Mutating a nanobody against a copper-binding protein

The starting design was a 113-residue nanobody that sat against the strands and adjoining loops of a copper-binding protein, touching it mainly through CDR2 and CDR3. All structures and effects on binding described here were computational judgments drawn from a predicted interface, not measurements.

Target, possibly one domain of the protein: MNLKIATALVLSLSTAGIARAEITVSEAYARAAMPSAPTGAIYMVLHNDGPEDDRLLAAESEIAAKTMLHGSSESAGGVMKMTGHAQGVVIPAGGSHAFAQGGDHVMLMGLTRSLEQGATVSLVLTFEQAGEMRLEVPVDLER

Starting nanobody: EVQLVESGGGVVQPGGSLRLSCVASRIDGSPSPMAWYRQTPGNQRDWLATITSLGDTNYADSVKGRFTVSRDNAKNTVYLQMNSLRPEDTALYYCRDFKYNYWGQGTLVTVSS

Numbering is sequential along each chain, and residues belong to the nanobody unless marked as the target's. In CDR2, Thr52, Ser53 and Leu54 gathered around target Glu60, while Asp56 and Asn58 hydrogen-bonded to the target's backbone. Trp47, Thr50 and Phe98 rested against target Leu57, Tyr37 and Arg96 bonded to target Glu128, and Pro33 and Lys99 lay against target Glu132.

Mutant 1. Gly29→Ser left predicted affinity about the same. Neither residue made a steady target contact from this CDR1 position, and the starting sequence remained the working design.

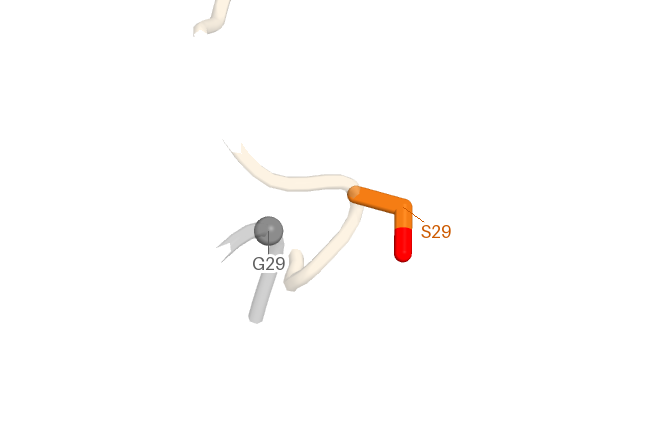
Gly29→Ser, with the old residue gray and the new one orange; target residues, blue in close-ups, are too distant to appear here. Throughout, dashed lines are the polar contacts of just the one model drawn; some don't hold up in repeat predictions, and the text doesn't count them.

Mutant 2. Asn58→Thr with Lys99→Glu was predicted to bind far worse. The mutant could not be placed reliably on the target. Threonine may have lost the bond to the backbone of target Leu57, and glutamate may have repelled target Glu132, but the effects could not be separated.

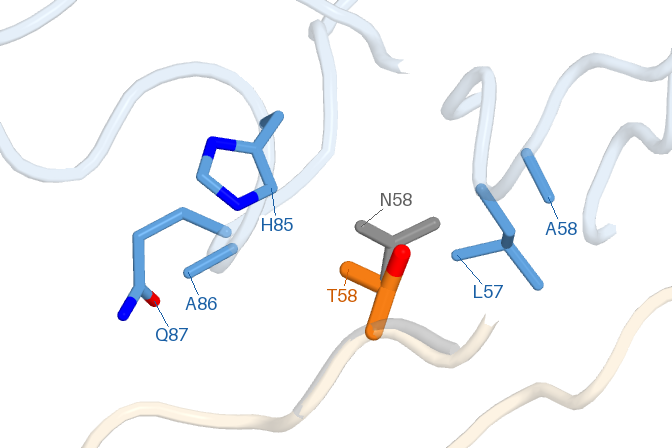
Asn58→Thr, overlaid on the earlier pose near target Leu57, Ala58 and His85.

Mutant 3. Phe98→Glu was strongly disfavored by the calculation. In CDR3, phenylalanine had packed against target Leu57, Thr126 and Glu128. No dependable pose emerged, plausibly because an acid removed that packing and put negative charge near target glutamates.

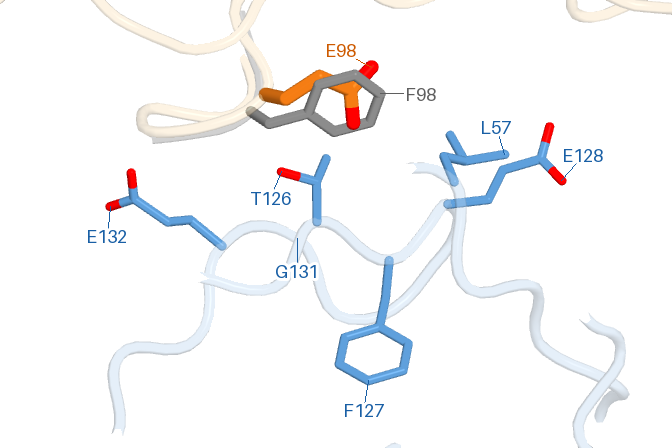
Phe98→Glu, overlaid on the earlier pose among target Leu57, Thr126, Glu128 and Glu132.

Mutant 4. Thr52→Lys with Asn101→Trp came out far behind in the prediction. Thr52 had lain against target Glu60, whereas Asn101 in CDR3 had no steady partner. Lysine's charge should suit glutamate, so bulk at either site may have been the problem, but the pose was too uncertain to tell.

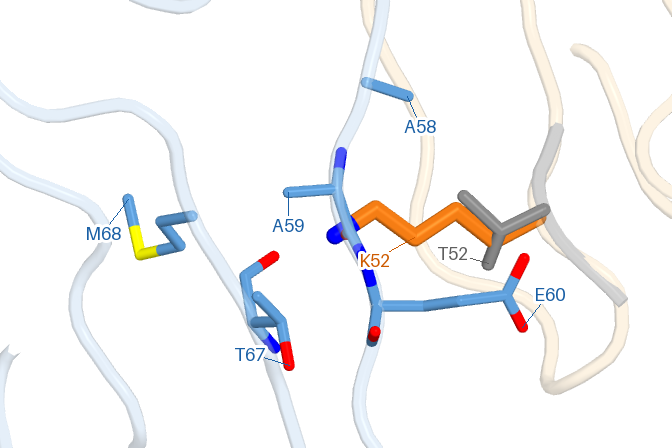
Thr52→Lys, superimposed on the earlier pose beside target Ala59, Glu60 and Thr67.

Mutant 5. With Thr52→Met and Leu54→Asn, predicted affinity decreased sharply. Both original side chains had touched target Glu60, and leucine also reached target Glu62. The mutant had no trustworthy placement, so crowding by methionine and loss of leucine's packing both remained possible.

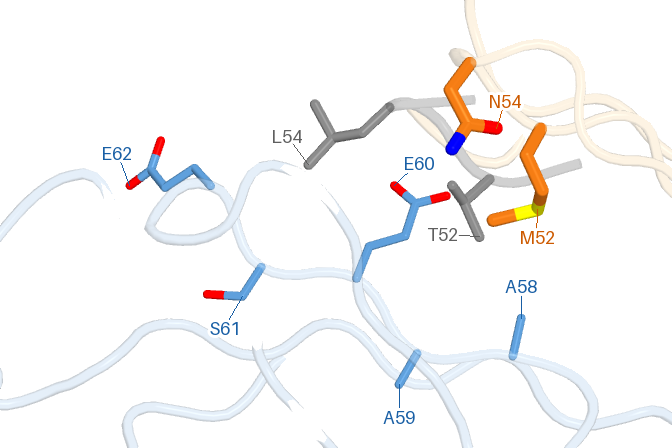
Thr52→Met and Leu54→Asn, with target Ala58 through Glu62.

Mutant 6. Arg96→His was expected to reduce affinity greatly. This CDR3 arginine had hydrogen-bonded to the backbone of target Glu128. The shorter, mostly neutral histidine probably could not replace it, although no reliable pose was available to show this.

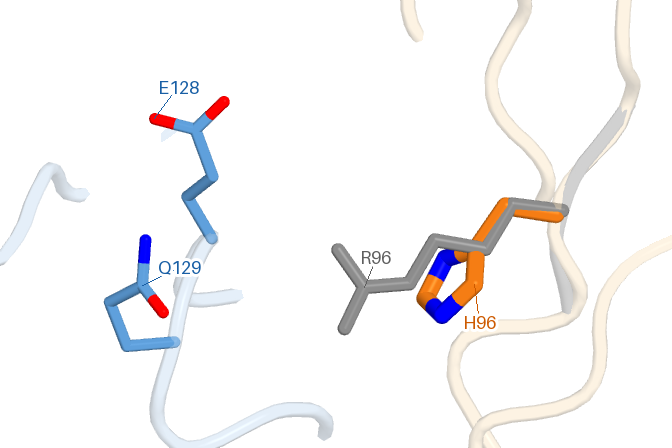
Arg96→His, overlaid on the earlier pose by target Glu128 and Gln129.

Mutant 7. Asn101→Lys was predicted to bind better and entered the working design. Where asparagine had made no lasting contact, lysine hydrogen-bonded to the backbone of target Ala130. Its length likely let it reach this loop, and its charge may have suited the acidic surroundings.

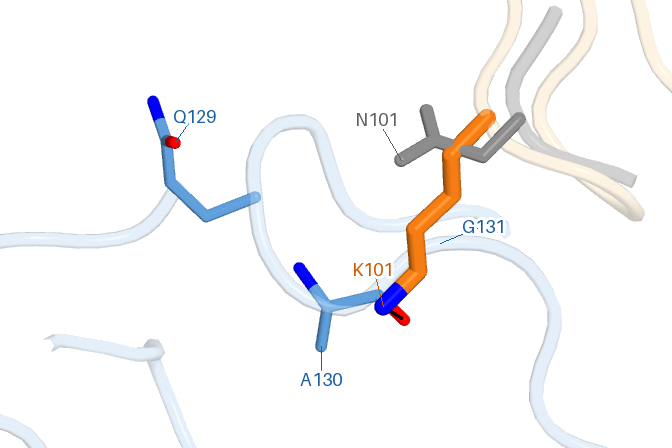
Asn101→Lys, beside target Gln129, Ala130 and Gly131.

Mutant 8. Asp56→Ser with Lys101→Gln came out far behind the working design in the prediction. Aspartate had packed against target Lys66 and Thr67 and bonded to the latter's backbone, but serine only grazed that strand. Glutamine lost the bond to target Ala130, and Phe98 and Lys99 lost contacts with target Glu132, suggesting a wider loosening.

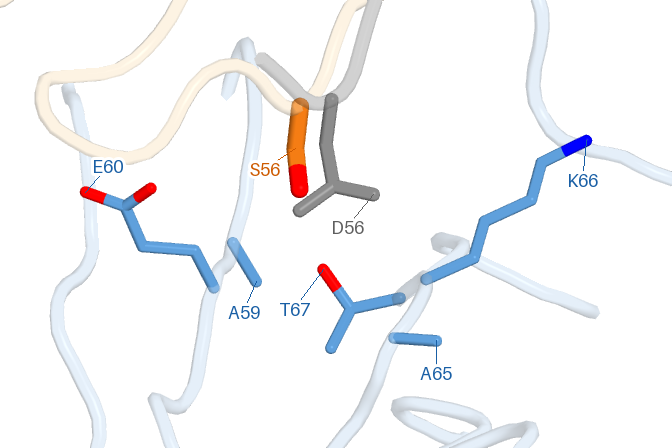
Asp56→Ser, near target Ala59, Lys66 and Thr67.

Mutant 9. Ser53→Tyr with Leu54→His was heavily disfavored by the calculation. Both positions kept their backbone bonds to target Glu60, tyrosine added packing there, and histidine traded packing for a hydrogen bond. Pro33 lost contact with target Glu132, but these changes did not explain so large a drop.

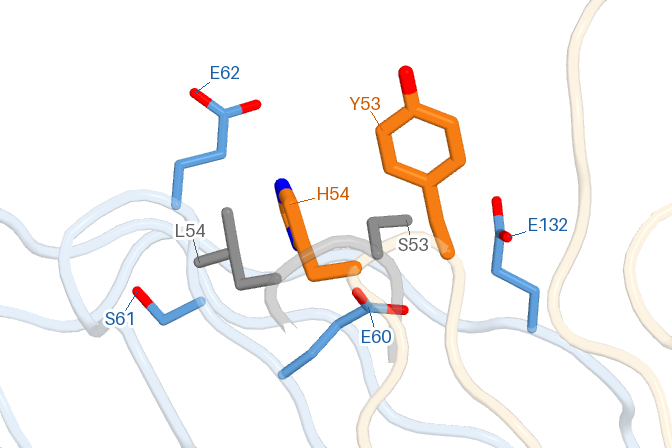
Ser53→Tyr and Leu54→His, with target Glu60, Glu62 and Glu132.

Mutant 10. For Tyr59→Pro with Lys101→Tyr, predicted affinity decreased steeply. Tyr59 in CDR2 had only brushed target Ala86, and the mutant's placement was unresolved. Proline may have distorted the backbone, or tyrosine may have forfeited lysine's bond to target Ala130.

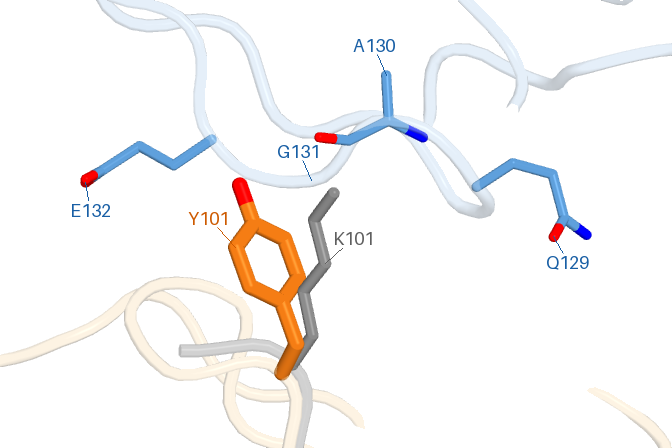
Lys101→Tyr, superimposed on the earlier pose by target Gln129 through Glu132.

Mutant 11. Ser53→Gly came out about level in the prediction and was not kept. The bond to target Glu60 survived, since it came from the nanobody's backbone. Thr52 gained a bond to the same glutamate, perhaps offset by the negative Asp56 now lying close to it.

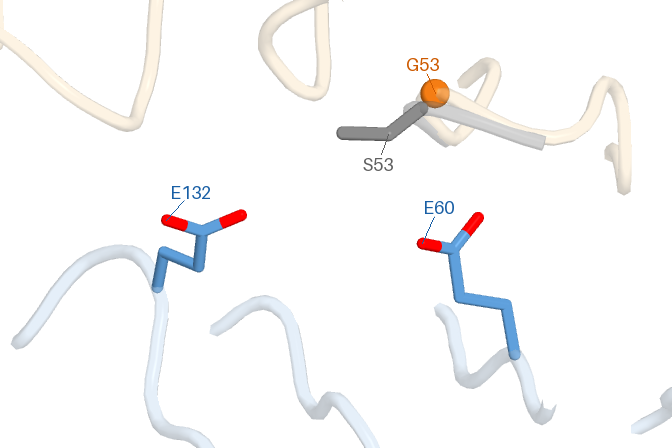
Ser53→Gly, with target Glu60 and Glu132.

Mutant 12. Ser30→Arg with Lys101→Asn was expected to reduce affinity. Position 30 in CDR1, previously without steady contact, now placed a positive charge near target Arg134. The return to asparagine removed the bond to target Ala130, a likely cost given mutant 7, and repulsion may have added to it.

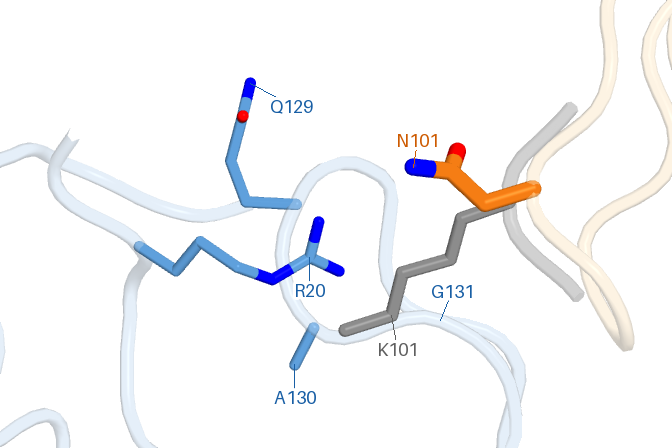
Lys101→Asn, near target Arg20, Gln129 and Ala130.

Mutant 13. Pro33→Val with Asn58→Gly was predicted to bind much worse. In CDR1, valine kept contact with target Thr126 but exchanged target Glu132 for target Ala58. Glycine lost asparagine's bonds to the backbone of target Leu57 and His85, and Thr50 and Leu54 lost packing. Either mutation may have unsettled CDR2.

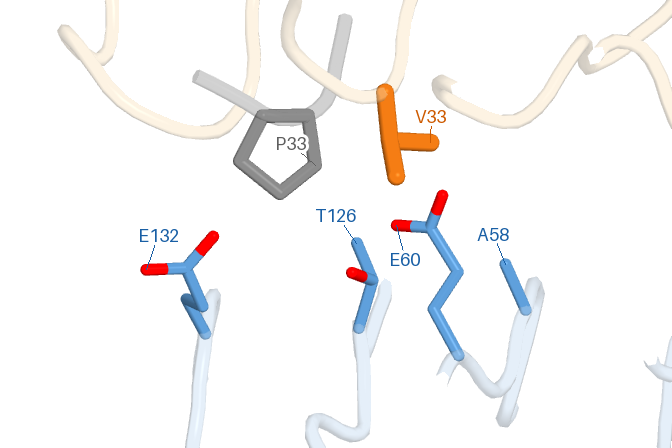
Pro33→Val, among target Ala58, Glu60, Thr126 and Glu132.

Mutant 14. Tyr59→Arg with Lys99→Arg was favored by the calculation, and both were carried forward. Position 59 still only skimmed target Ala86. Arg99 kept lysine's packing against target Glu132 and added a salt bridge, the likelier source of the gain, though neither mutation was tested alone.

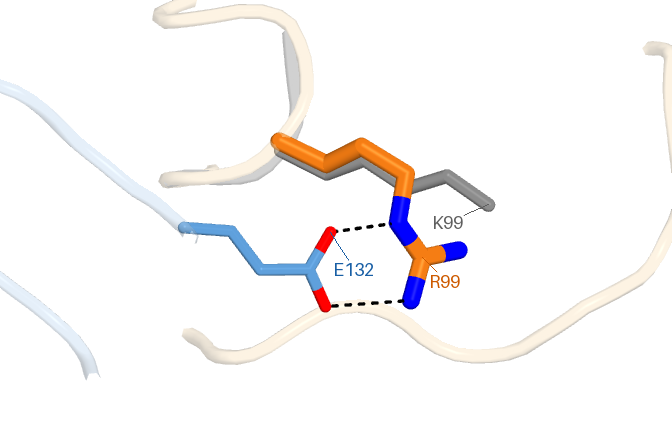
Lys99→Arg, beside target Glu132.

Mutant 15. With Ser53→Gly and Asp56→Asn, predicted affinity was essentially unchanged, and the working design stood. Glycine kept the backbone bond to target Glu60, to which Asn56 and Thr52 now also bonded. Asparagine preserved the hold on target Thr67, suggesting that shape mattered more than charge. Lost packing on target Lys66 and Ala86 may have balanced the new bonds.

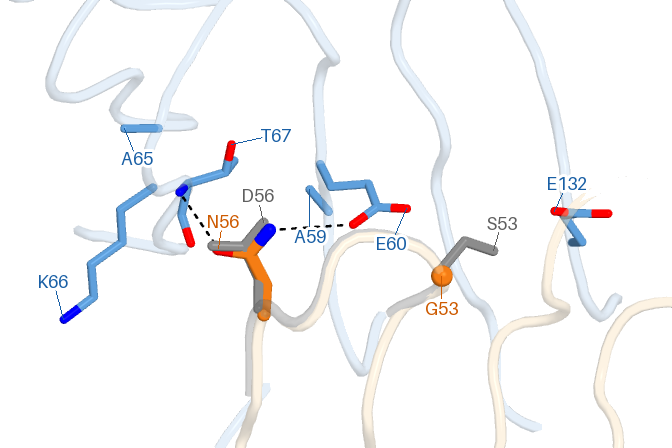
Ser53→Gly and Asp56→Asn, with target Glu60, Lys66 and Thr67.

Mutant 16. Asp56→Thr with Arg99→Lys was expected to reduce affinity greatly. Threonine, like serine earlier, lost the bond to the backbone of target Thr67, perhaps for lack of reach. Lysine gave up the salt bridge and scarcely met target Glu132. New bonds from Thr52 and Ser53 to target Glu60 apparently could not compensate.

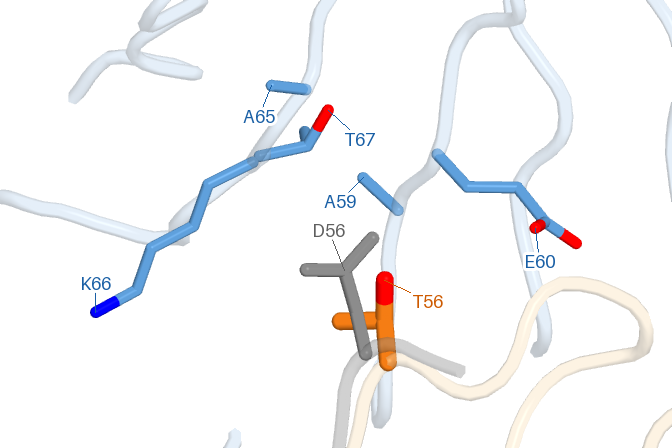
Asp56→Thr, near target Ala59, Glu60 and Thr67.

Mutant 17. Ser53→Ala with Arg99→Trp fell far behind in the prediction. No credible pose was found. Since position 53 had kept its backbone bond to target Glu60 even as glycine, suspicion fell on the bulky tryptophan, which cannot form a salt bridge with target Glu132.

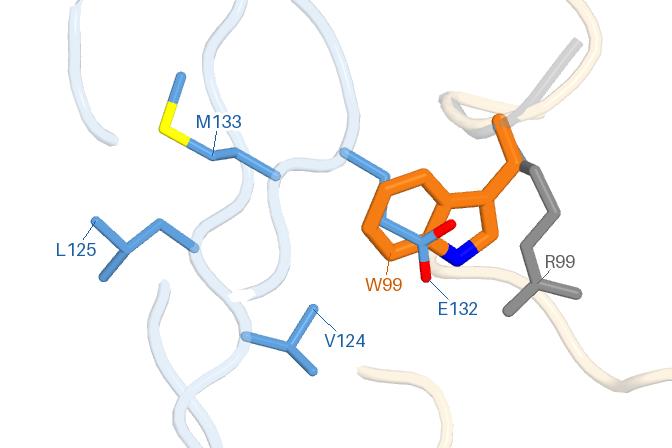
Arg99→Trp, overlaid on the earlier pose near target Val124, Glu132 and Met133.

Mutant 18. With Pro33→Thr and Asn58→Tyr, predicted affinity increased, and both were kept. Threonine retained proline's packing on target Thr126 and Glu132 and added hydrogen bonds to both, offering a hydroxyl and a backbone NH that proline lacks. Tyrosine replaced asparagine's bonds with others to the backbone of target Ala59 and Thr67, and lay against target Ala58, Met68 and Leu69. Nearby, Thr50 shifted from target Leu57 to target Ala58, and Thr52 and Ser53 gained bonds to target Glu60. Either mutation, or both, could have supplied the gain.

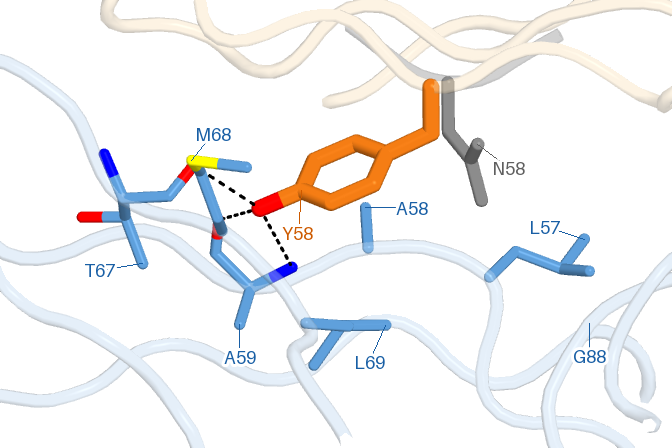
Asn58→Tyr, among target Ala58, Ala59, Thr67, Met68 and Leu69.

Mutant 18 was the best design overall and was predicted to bind far better than the start. It carried Pro33→Thr, Asn58→Tyr, Tyr59→Arg, Lys99→Arg and Asn101→Lys.

Final nanobody: EVQLVESGGGVVQPGGSLRLSCVASRIDGSPSTMAWYRQTPGNQRDWLATITSLGDTYRADSVKGRFTVSRDNAKNTVYLQMNSLRPEDTALYYCRDFRYKYWGQGTLVTVSS

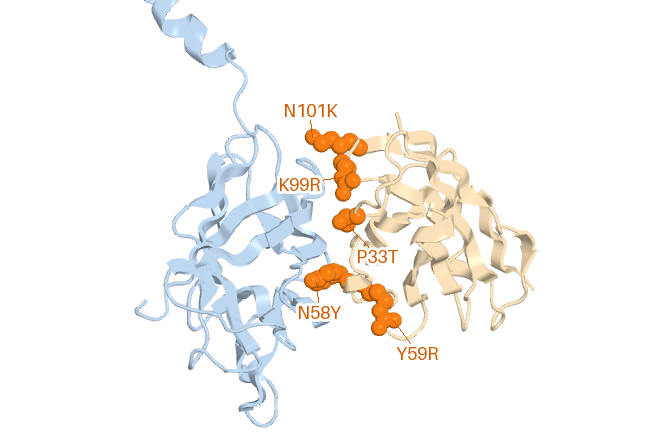
The final complex, with the target pale blue, the nanobody pale orange and its mutated side chains as orange spheres.

The predictions favored a binder that met this target's glutamates and exposed backbone with hydrogen-bond donors and covered its nonpolar patches with rings. Along target Glu128 to Glu132, that meant long, positive side chains in CDR3 (Arg96, Arg99 and Lys101), supported by the hydroxyls of Thr33 and Tyr37. Phe98 and Trp47 covered target Leu57, while Tyr58 combined ring packing with bonds to the target's backbone. Around target Glu60 and Thr67, the favored designs kept a compact Thr52, a nonpolar Leu54 and aspartate at 56, where asparagine was tolerated. Position 29 accepted serine, and position 53 glycine.

The clearest changes to avoid, by these predictions, were an acid at 98 and histidine at 96. Paired mutations also argued, less directly, against long side chains at 52, rings at both 53 and 54, serine or threonine at 56, glycine or threonine at 58, and loss of the positive charge at 99 or 101.